# Redesigning an antibody against 8-oxo-dGTP diphosphatase

The target is 8-oxo-dGTP diphosphatase from Actinomycetes: MTQIVVGGAVTRGGRVLAARRLAPVPGWEFPGGKVEPGETDAQALVRELEEELGVVARVTGALPGEWPLPKPGFVLRVLLAELVPGSPEPGARDDHDALRWLTPDQLPAVDWLPQDREAAAVLADHLDPARG

The starting antibody Fv, with its heavy chain (HC) and light chain (LC) each numbered sequentially: VH: EVQLQESGPSLVKPSQTLSLTCSVTGDSVTSDVWSWIRKFPGNKLEYMGYIHSKGKTDYHPSLKSRISITRDTSKNQHYLQLSSVTTEDTATYYCANLHKGYWGEGTLVTVSA VL: DIVLTQSPATLSVTPGDSVSLSCRASQSILDSLHWYQQKSHESPRLLIKYASELESGIPSRFSGSGSGTDFTLSINSVETEDFGMYFCQQLYSDLLTFGGGTKLEIK

Folding the sequences together gives this model.
Amino acid sequence: MTQIVVGGAVTRGGRVLAARRLAPVPGWEFPGGKVEPGETDAQALVRELEEELGVVARVTGALPGEWPLPKPGFVLRVLLAELVPGSPEPGARDDHDALRWLTPDQLPAVDWLPQDREAAAVLADHLDPARG
Amino acid sequence: EVQLQESGPSLVKPSQTLSLTCSVTGDSVTSDVWSWIRKFPGNKLEYMGYIHSKGKTDYHPSLKSRISITRDTSKNQHYLQLSSVTTEDTATYYCANLHKGYWGEGTLVTVSA
Amino acid sequence: DIVLTQSPATLSVTPGDSVSLSCRASQSILDSLHWYQQKSHESPRLLIKYASELESGIPSRFSGSGSGTDFTLSINSVETEDFGMYFCQQLYSDLLTFGGGTKLEIK
Repeated sequence: MTQIVVGGAVTRGGRVLAARRLAPVPGWEFPGGKVEPGETDAQALVRELEEELGVVARVTGALPGEWPLPKPGFVLRVLLAELVPGSPEPGARDDHDALRWLTPDQLPAVDWLPQDREAAAVLADHLDPARG
Repeated sequence: EVQLQESGPSLVKPSQTLSLTCSVTGDSVTSDVWSWIRKFPGNKLEYMGYIHSKGKTDYHPSLKSRISITRDTSKNQHYLQLSSVTTEDTATYYCANLHKGYWGEGTLVTVSA
Repeated sequence: DIVLTQSPATLSVTPGDSVSLSCRASQSILDSLHWYQQKSHESPRLLIKYASELESGIPSRFSGSGSGTDFTLSINSVETEDFGMYFCQQLYSDLLTFGGGTKLEIK
């Protein structure tokens, strides 16, 4: 059975939030986590963003595709999200040591975890004004 | 410039706890991720675990029941403890910051009666 | 665990020869592979990051290539200081693993 992990492309003012994951070799990711039994992808993301960053978010869409994670049977899906009005500012907690708001041009400039690099490329394409 | 130095006893008896210290200079033990790796006779390298800037640890599953990595921020040191050692734990032990490529000099620990 | 298999185990060459060392992963690791050199009585030295990025201060005779499961470290015109052990390491999984090593020795 495939285990879904959701990551959130949280947008604000033309920028996308990235979080640097604490690991033996740190890398940037779209923050999120595992979808639990009985949750939708959107529900899991909203819960995980509150747990990890202390924010209140709403899901506005999903990126096409899914990306294998290192653990067999695990896949990443990336959802588009926004902070609701009145949400606290994002704060790095136990799982991250840095947060950045990136413009689309800045997406290639950070050291993404491998699967998140793939998703970031799709996101950049999705946000391209020439596509509409 | 970041430097790492391992210290501790070079001989440990079976069933005892192996205890090593990594002293860090040129960086803070609370500002990055610090790992332990060991190299067995025969040149096999094994990642053992890490402690990160906020004090969270994670360990190789095969060692999880016997390993502890801790730190002392006032001394800028982190520590490896490996309990219930056997002769199979004889190895050269390294502390490292893997993403920056910094390794200590290594210290040989022999487990023998 | 992601297993890295290095071949050959030993490679005997004359200075000036060009050589290639192989590292094969048990599953795709994209480009998440580092190469290290370890000379006798020294600590590992990072040579190549992310399959192909030469680390600062490493001679240009070293190069890396590959992605997915098959990776190669190449040394163009081996010099006497290049003899020693070479290890690959994957950083795709948080459970980091190393290859078994290739010993580069003088013929």

Every structure and binding outcome described here comes from computational prediction, not from measurement.

Step 1. LC Y50F is a poorer predicted binder than the starting design, which remains the template, the best design so far. The tyrosine, in CDR-L2, only grazes target V25. Phenylalanine keeps the ring and drops the hydroxyl, which suggests that the hydroxyl is useful, but the variant cannot be placed reliably enough to show why.

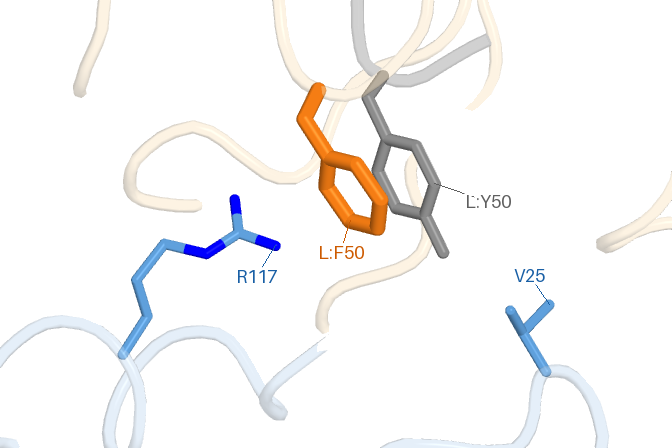
LC Y50F near target V25 and R117, with the old side chain in gray, the new one in orange and target residues in blue. Each close-up shows one of several predicted models, with close polar atoms joined by dashes; the description keeps to bonds found in a majority of the models.

Step 2. LC L91V outperforms the template in silico and takes its place. Both side chains rest against target V25 from CDR-L3. The shorter, branched valine may fit this hydrophobic spot more comfortably, though the contacts alone do not explain the gain.

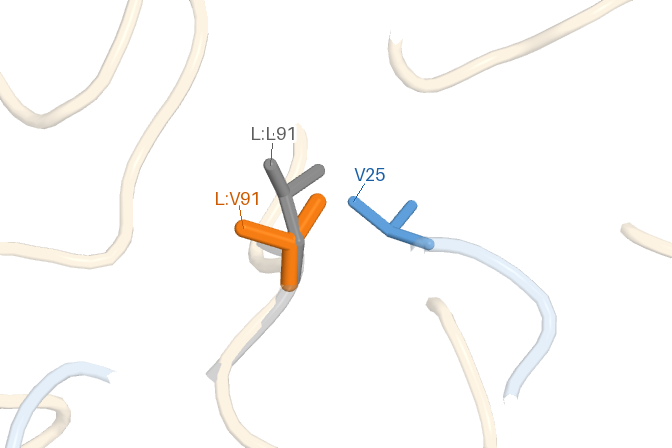
LC L91V beside target V25.

Step 3. HC S31T leaves predicted binding about the same and is not kept. The CDR-H1 serine brushes target R20, while threonine makes no lasting contact. This position seems too peripheral for an extra methyl group to matter.

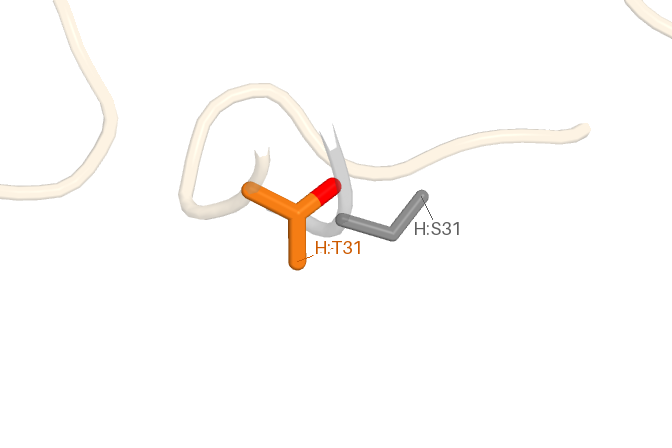
HC S31T, with no target residue close enough to be drawn.

Step 4. HC K56M + LC S32A is predicted to stabilize the complex, and both swaps enter the template. In CDR-H2, the lysine only skims target D94, and methionine finds no steady partner. In CDR-L1, alanine settles against target P114, which serine hardly reached, and nearby LC L30 gains contact with target Q115. A nonpolar methyl group plausibly suits the proline ring better than a hydroxyl does, but neither swap is tested alone.

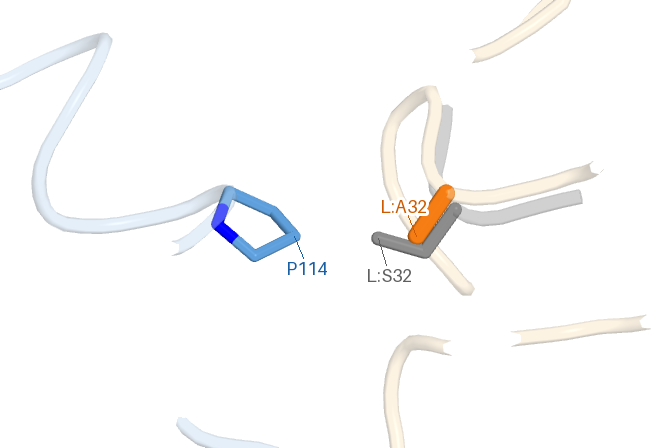
LC S32A beside target P114.

Step 5. HC H52D performs on a par with the template in silico, so histidine stays. Either residue lies against target L22 from CDR-H2, and the variant adds a contact between LC L96 and target V25. Touching that leucine apparently does not require the histidine ring.

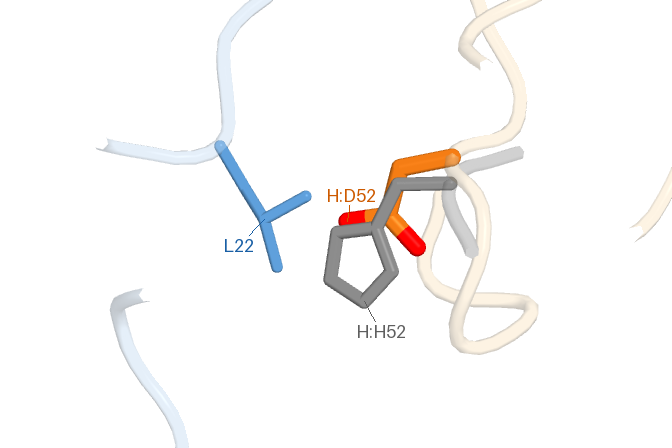
HC H52D next to target L22.

Step 6. HC Y50W + LC Y92V is a far poorer predicted binder and is dropped. In the template, HC Y50 in CDR-H2 leans on target P24. LC Y92 in CDR-L3 hydrogen bonds to the backbone of target P68 and lies against target L69, P70 and P114. The variant has no trustworthy bound model. Valine lacks tyrosine's reach and hydroxyl, and tryptophan may crowd its site, so either swap could be responsible.

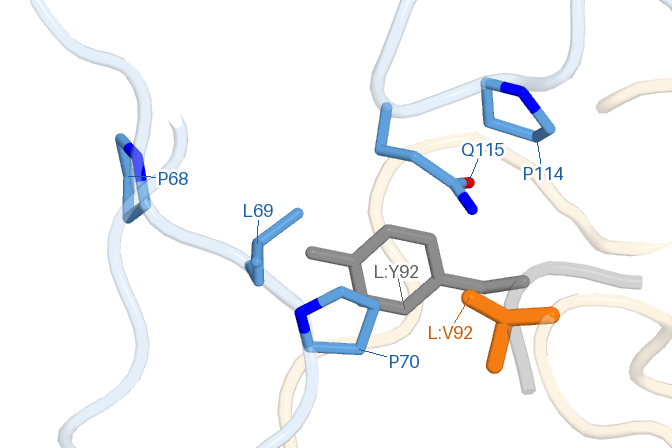
LC Y92V among target P68, L69, P70, P114 and Q115.

Step 7. LC Y50L + LC Y92L underperforms badly in silico, leaving the template unchanged. LC Y50 by now rests against target R117, while LC Y92 spans the target's P68 to P70 loop and P114. Leucine is hydrophobic but offers neither a flat ring nor a side-chain hydrogen bond. Those losses may matter, although the variant's placement is uncertain and the two effects cannot be separated.

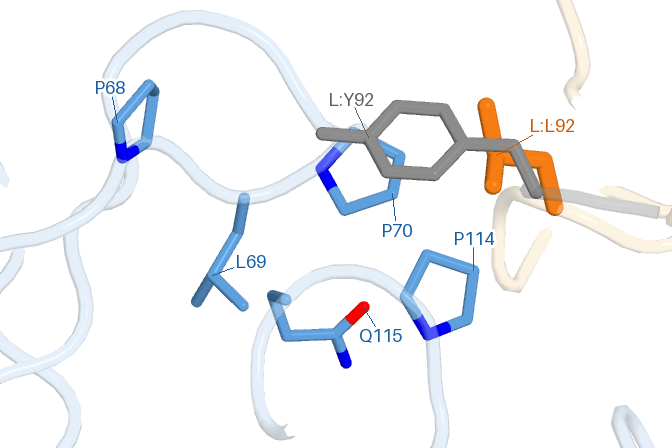
LC Y92L with target P68, L69, P70, P114 and Q115.

Step 8. LC Y92G is predicted to destabilize the complex severely, and tyrosine stays. Glycine retains only a faint touch on target P70, giving up the hydrogen bond to P68 and the contacts with L69 and P114. The salt bridge from LC D94 to target R21 also disappears. New contacts do not compensate: HC S53 hydrogen bonds to target D97, LC L30 meets target P70, and LC Y50 meets target P114. Removing this tyrosine is costly by itself, so its loss probably contributes to the previous two results.

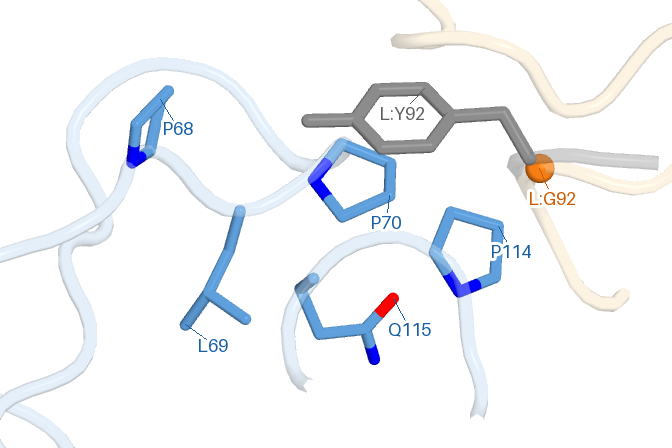
LC Y92G amid target P68, L69, P70, P114 and Q115.

Step 9. LC L30Y is a far better predicted binder and becomes the template. The CDR-L1 leucine touches P114 and Q115 on a target helix. Tyrosine keeps both, extends to target E118 and hydrogen bonds to the backbone of target P68. A long aromatic side chain with a polar tip seems well suited to this mix of proline and polar groups. The gain comes despite lost contacts between HC V33 and target P26, and between LC A32 and target P114.

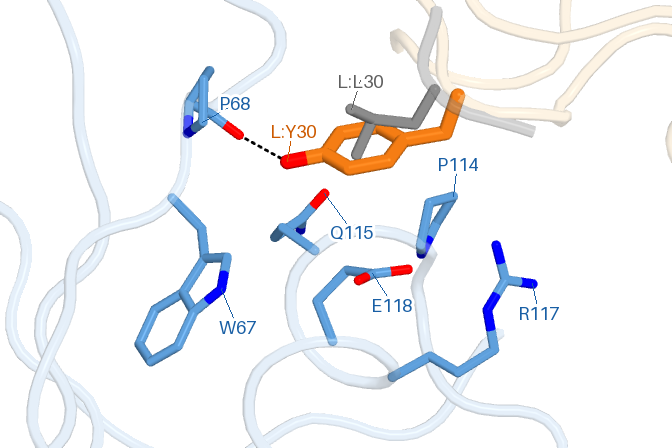
LC L30Y with target W67, P68, P114, Q115, R117 and E118.

Step 10. HC H99N makes little difference to predicted binding and is set aside. Histidine and asparagine both sit against target P26 from CDR-H3, so a smaller polar side chain appears able to do the same job.

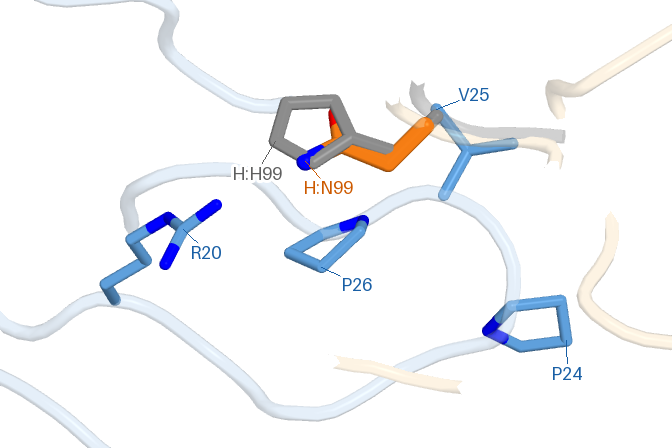
HC H99N near target R20, P24, V25 and P26.

Step 11. With HC S53F, the design underperforms in silico, and serine is retained. This CDR-H2 serine lightly touches target L22 and D97. Phenylalanine presses more fully against L22, and HC V33 also gains contact there. However, neighboring HC K54 loses both its contact with target L22 and its hydrogen bond to the backbone of target H96. The bulky ring may win its place at the expense of a more useful neighbor.

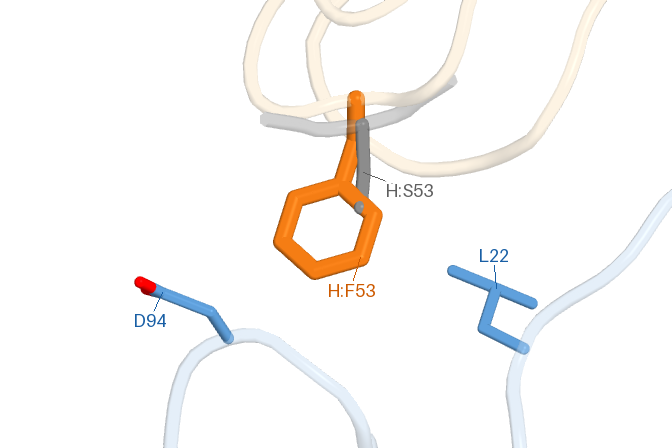
HC S53F near target L22 and D94, with the old binder laid onto the new pose.

Step 12. LC A32K + LC E53T is predicted to stabilize the complex, and the pair is carried forward. Lysine lies against target P114, which alanine now scarcely reaches, while LC position 53 in CDR-L2 has no stable contact before or after. HC V33 trades target P24 for L22, HC M56 meets target D94, and HC H99 hydrogen bonds to the backbone of target A23. LC Y30 gives up its bond to target P68 and its contact with Q115. Lysine's long hydrocarbon stem may suit the proline, but the credit belongs to the pair.

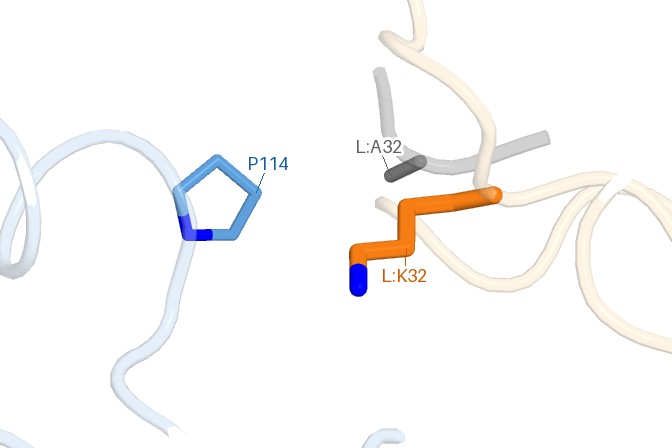
LC A32K beside target P114.

Step 13. HC Y50N + HC S53N gives a much poorer predicted binder and is discarded. In the template, HC Y50 covers target P24, and HC S53 just reaches target L22. No dependable bound structure emerges for the variant. Losing an aromatic face against proline is a plausible cause, though the second swap may contribute.

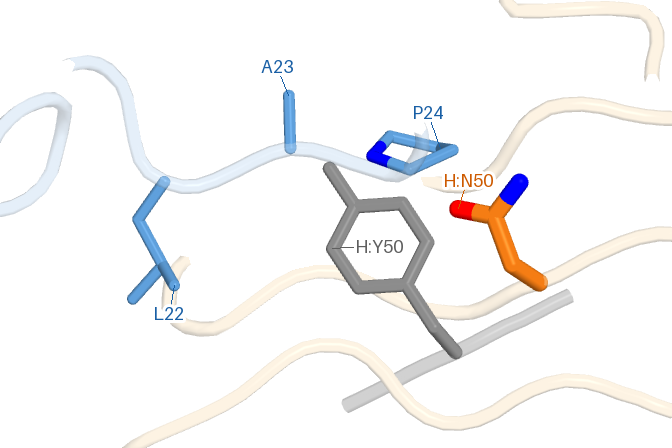
HC Y50N near target L22, A23 and P24.

Step 14. LC S93F roughly matches the template in silico and is not adopted. The CDR-L3 serine grazes target V25 and P70, whereas phenylalanine makes fuller contact with P70 and reaches K71. The contacts do not reveal why this added surface brings no benefit.

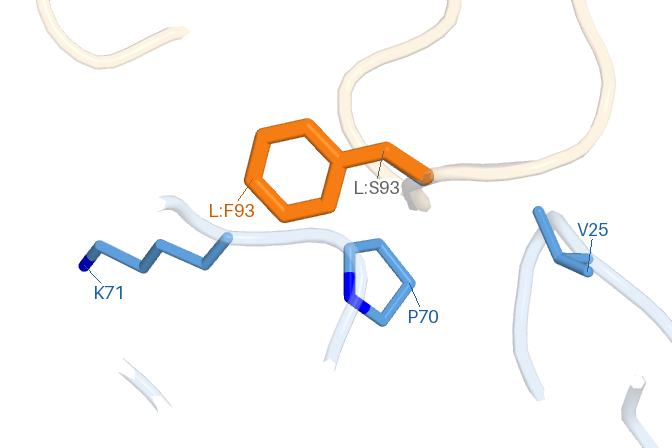
LC S93F alongside target V25, P70 and K71.

Step 15. LC K32N is predicted to destabilize the complex greatly, so lysine remains. Lysine rests on target P114, while the asparagine variant cannot be positioned with confidence. A short, polar amide is probably a poor partner for a proline ring. That fits the earlier move away from serine, and this single swap shows that the position matters in its own right.

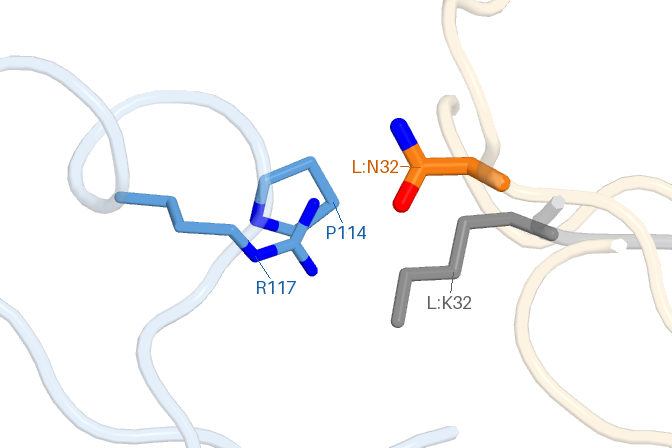
LC K32N near target P114 and R117.

Step 16. HC D32L + HC S53W underperforms by a wide margin in silico and is not kept. Leucine in CDR-H1 makes firmer contact with target L22 than aspartate did, but tryptophan, like serine, only skims it. Meanwhile HC V33 loses target L22, framework residue HC Y47 loses target P24, and HC H52 loses a hydrogen bond to the backbone of target D94. As in step 11, extra bulk here seems to disturb neighboring contacts, though neither swap can be singled out.

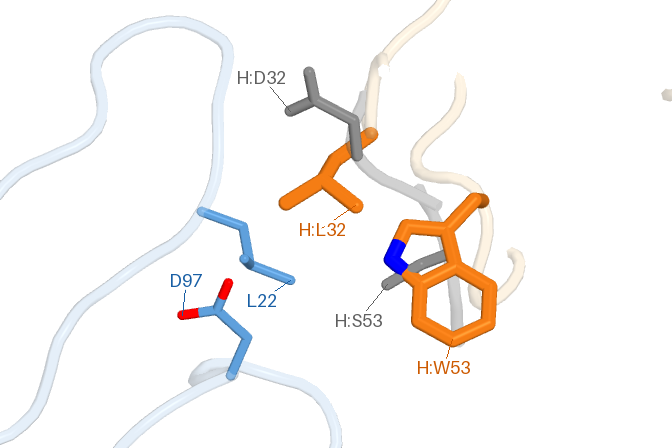
HC D32L + HC S53W with target L22 and D97.

The best design overall is the template from step 12, a far better predicted binder than the start. It carries HC K56M + LC L30Y + LC S32K + LC E53T + LC L91V, and its interface is modelled with confidence.

Its sequence is: VH: EVQLQESGPSLVKPSQTLSLTCSVTGDSVTSDVWSWIRKFPGNKLEYMGYIHSKGMTDYHPSLKSRISITRDTSKNQHYLQLSSVTTEDTATYYCANLHKGYWGEGTLVTVSA VL: DIVLTQSPATLSVTPGDSVSLSCRASQSIYDKLHWYQQKSHESPRLLIKYASTLESGIPSRFSGSGSGTDFTLSINSVETEDFGMYFCQQVYSDLLTFGGGTKLEIK

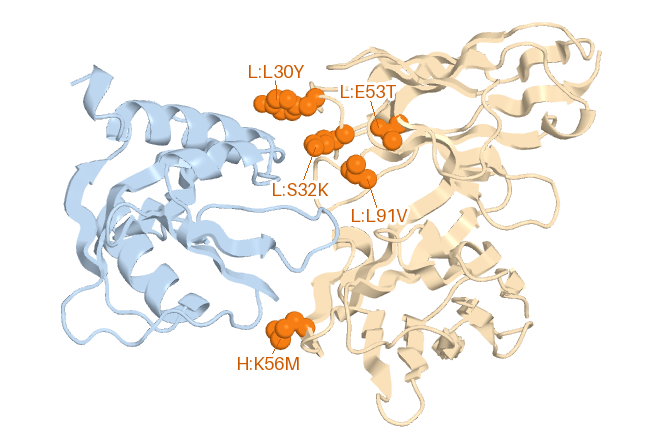
The whole final complex, with the target in pale blue, the binder in pale orange and side chains that differ from the start as orange spheres.

Against this target, the predictions favor covering exposed prolines with aromatic rings and hydrocarbon, backed by polar contacts nearby. On the light chain, that means tyrosine at LC 92, against target P70 and P114, and tyrosine at LC 30, against target P114 and hydrogen bonded to E118. Lysine is favored at LC 32, also against P114, and valine is preferred to leucine at LC 91. In the final model, LC D94 forms a salt bridge with target R21 and LC Q27 bonds to the backbone of target P70, though neither position is varied.

On the heavy chain, the predictions favor preserving the existing fit. HC Y47 and Y50 join LC L96 around target P24, and HC V33 meets target L22 and A23. HC H52 and K54 hydrogen bond to the backbone of the target's A92 to H96 loop, and HC H99 to that of target A23 and P24. Aspartate is tolerated at HC 52 and asparagine at HC 99, while HC 53 does best as a small serine.

The predictions argue against replacing LC Y92, putting asparagine at LC 32 or crowding target L22 with large rings. With less certainty, they also favor keeping tyrosine at position 50 of both chains. A new contact is best judged together with whatever its neighbors lose.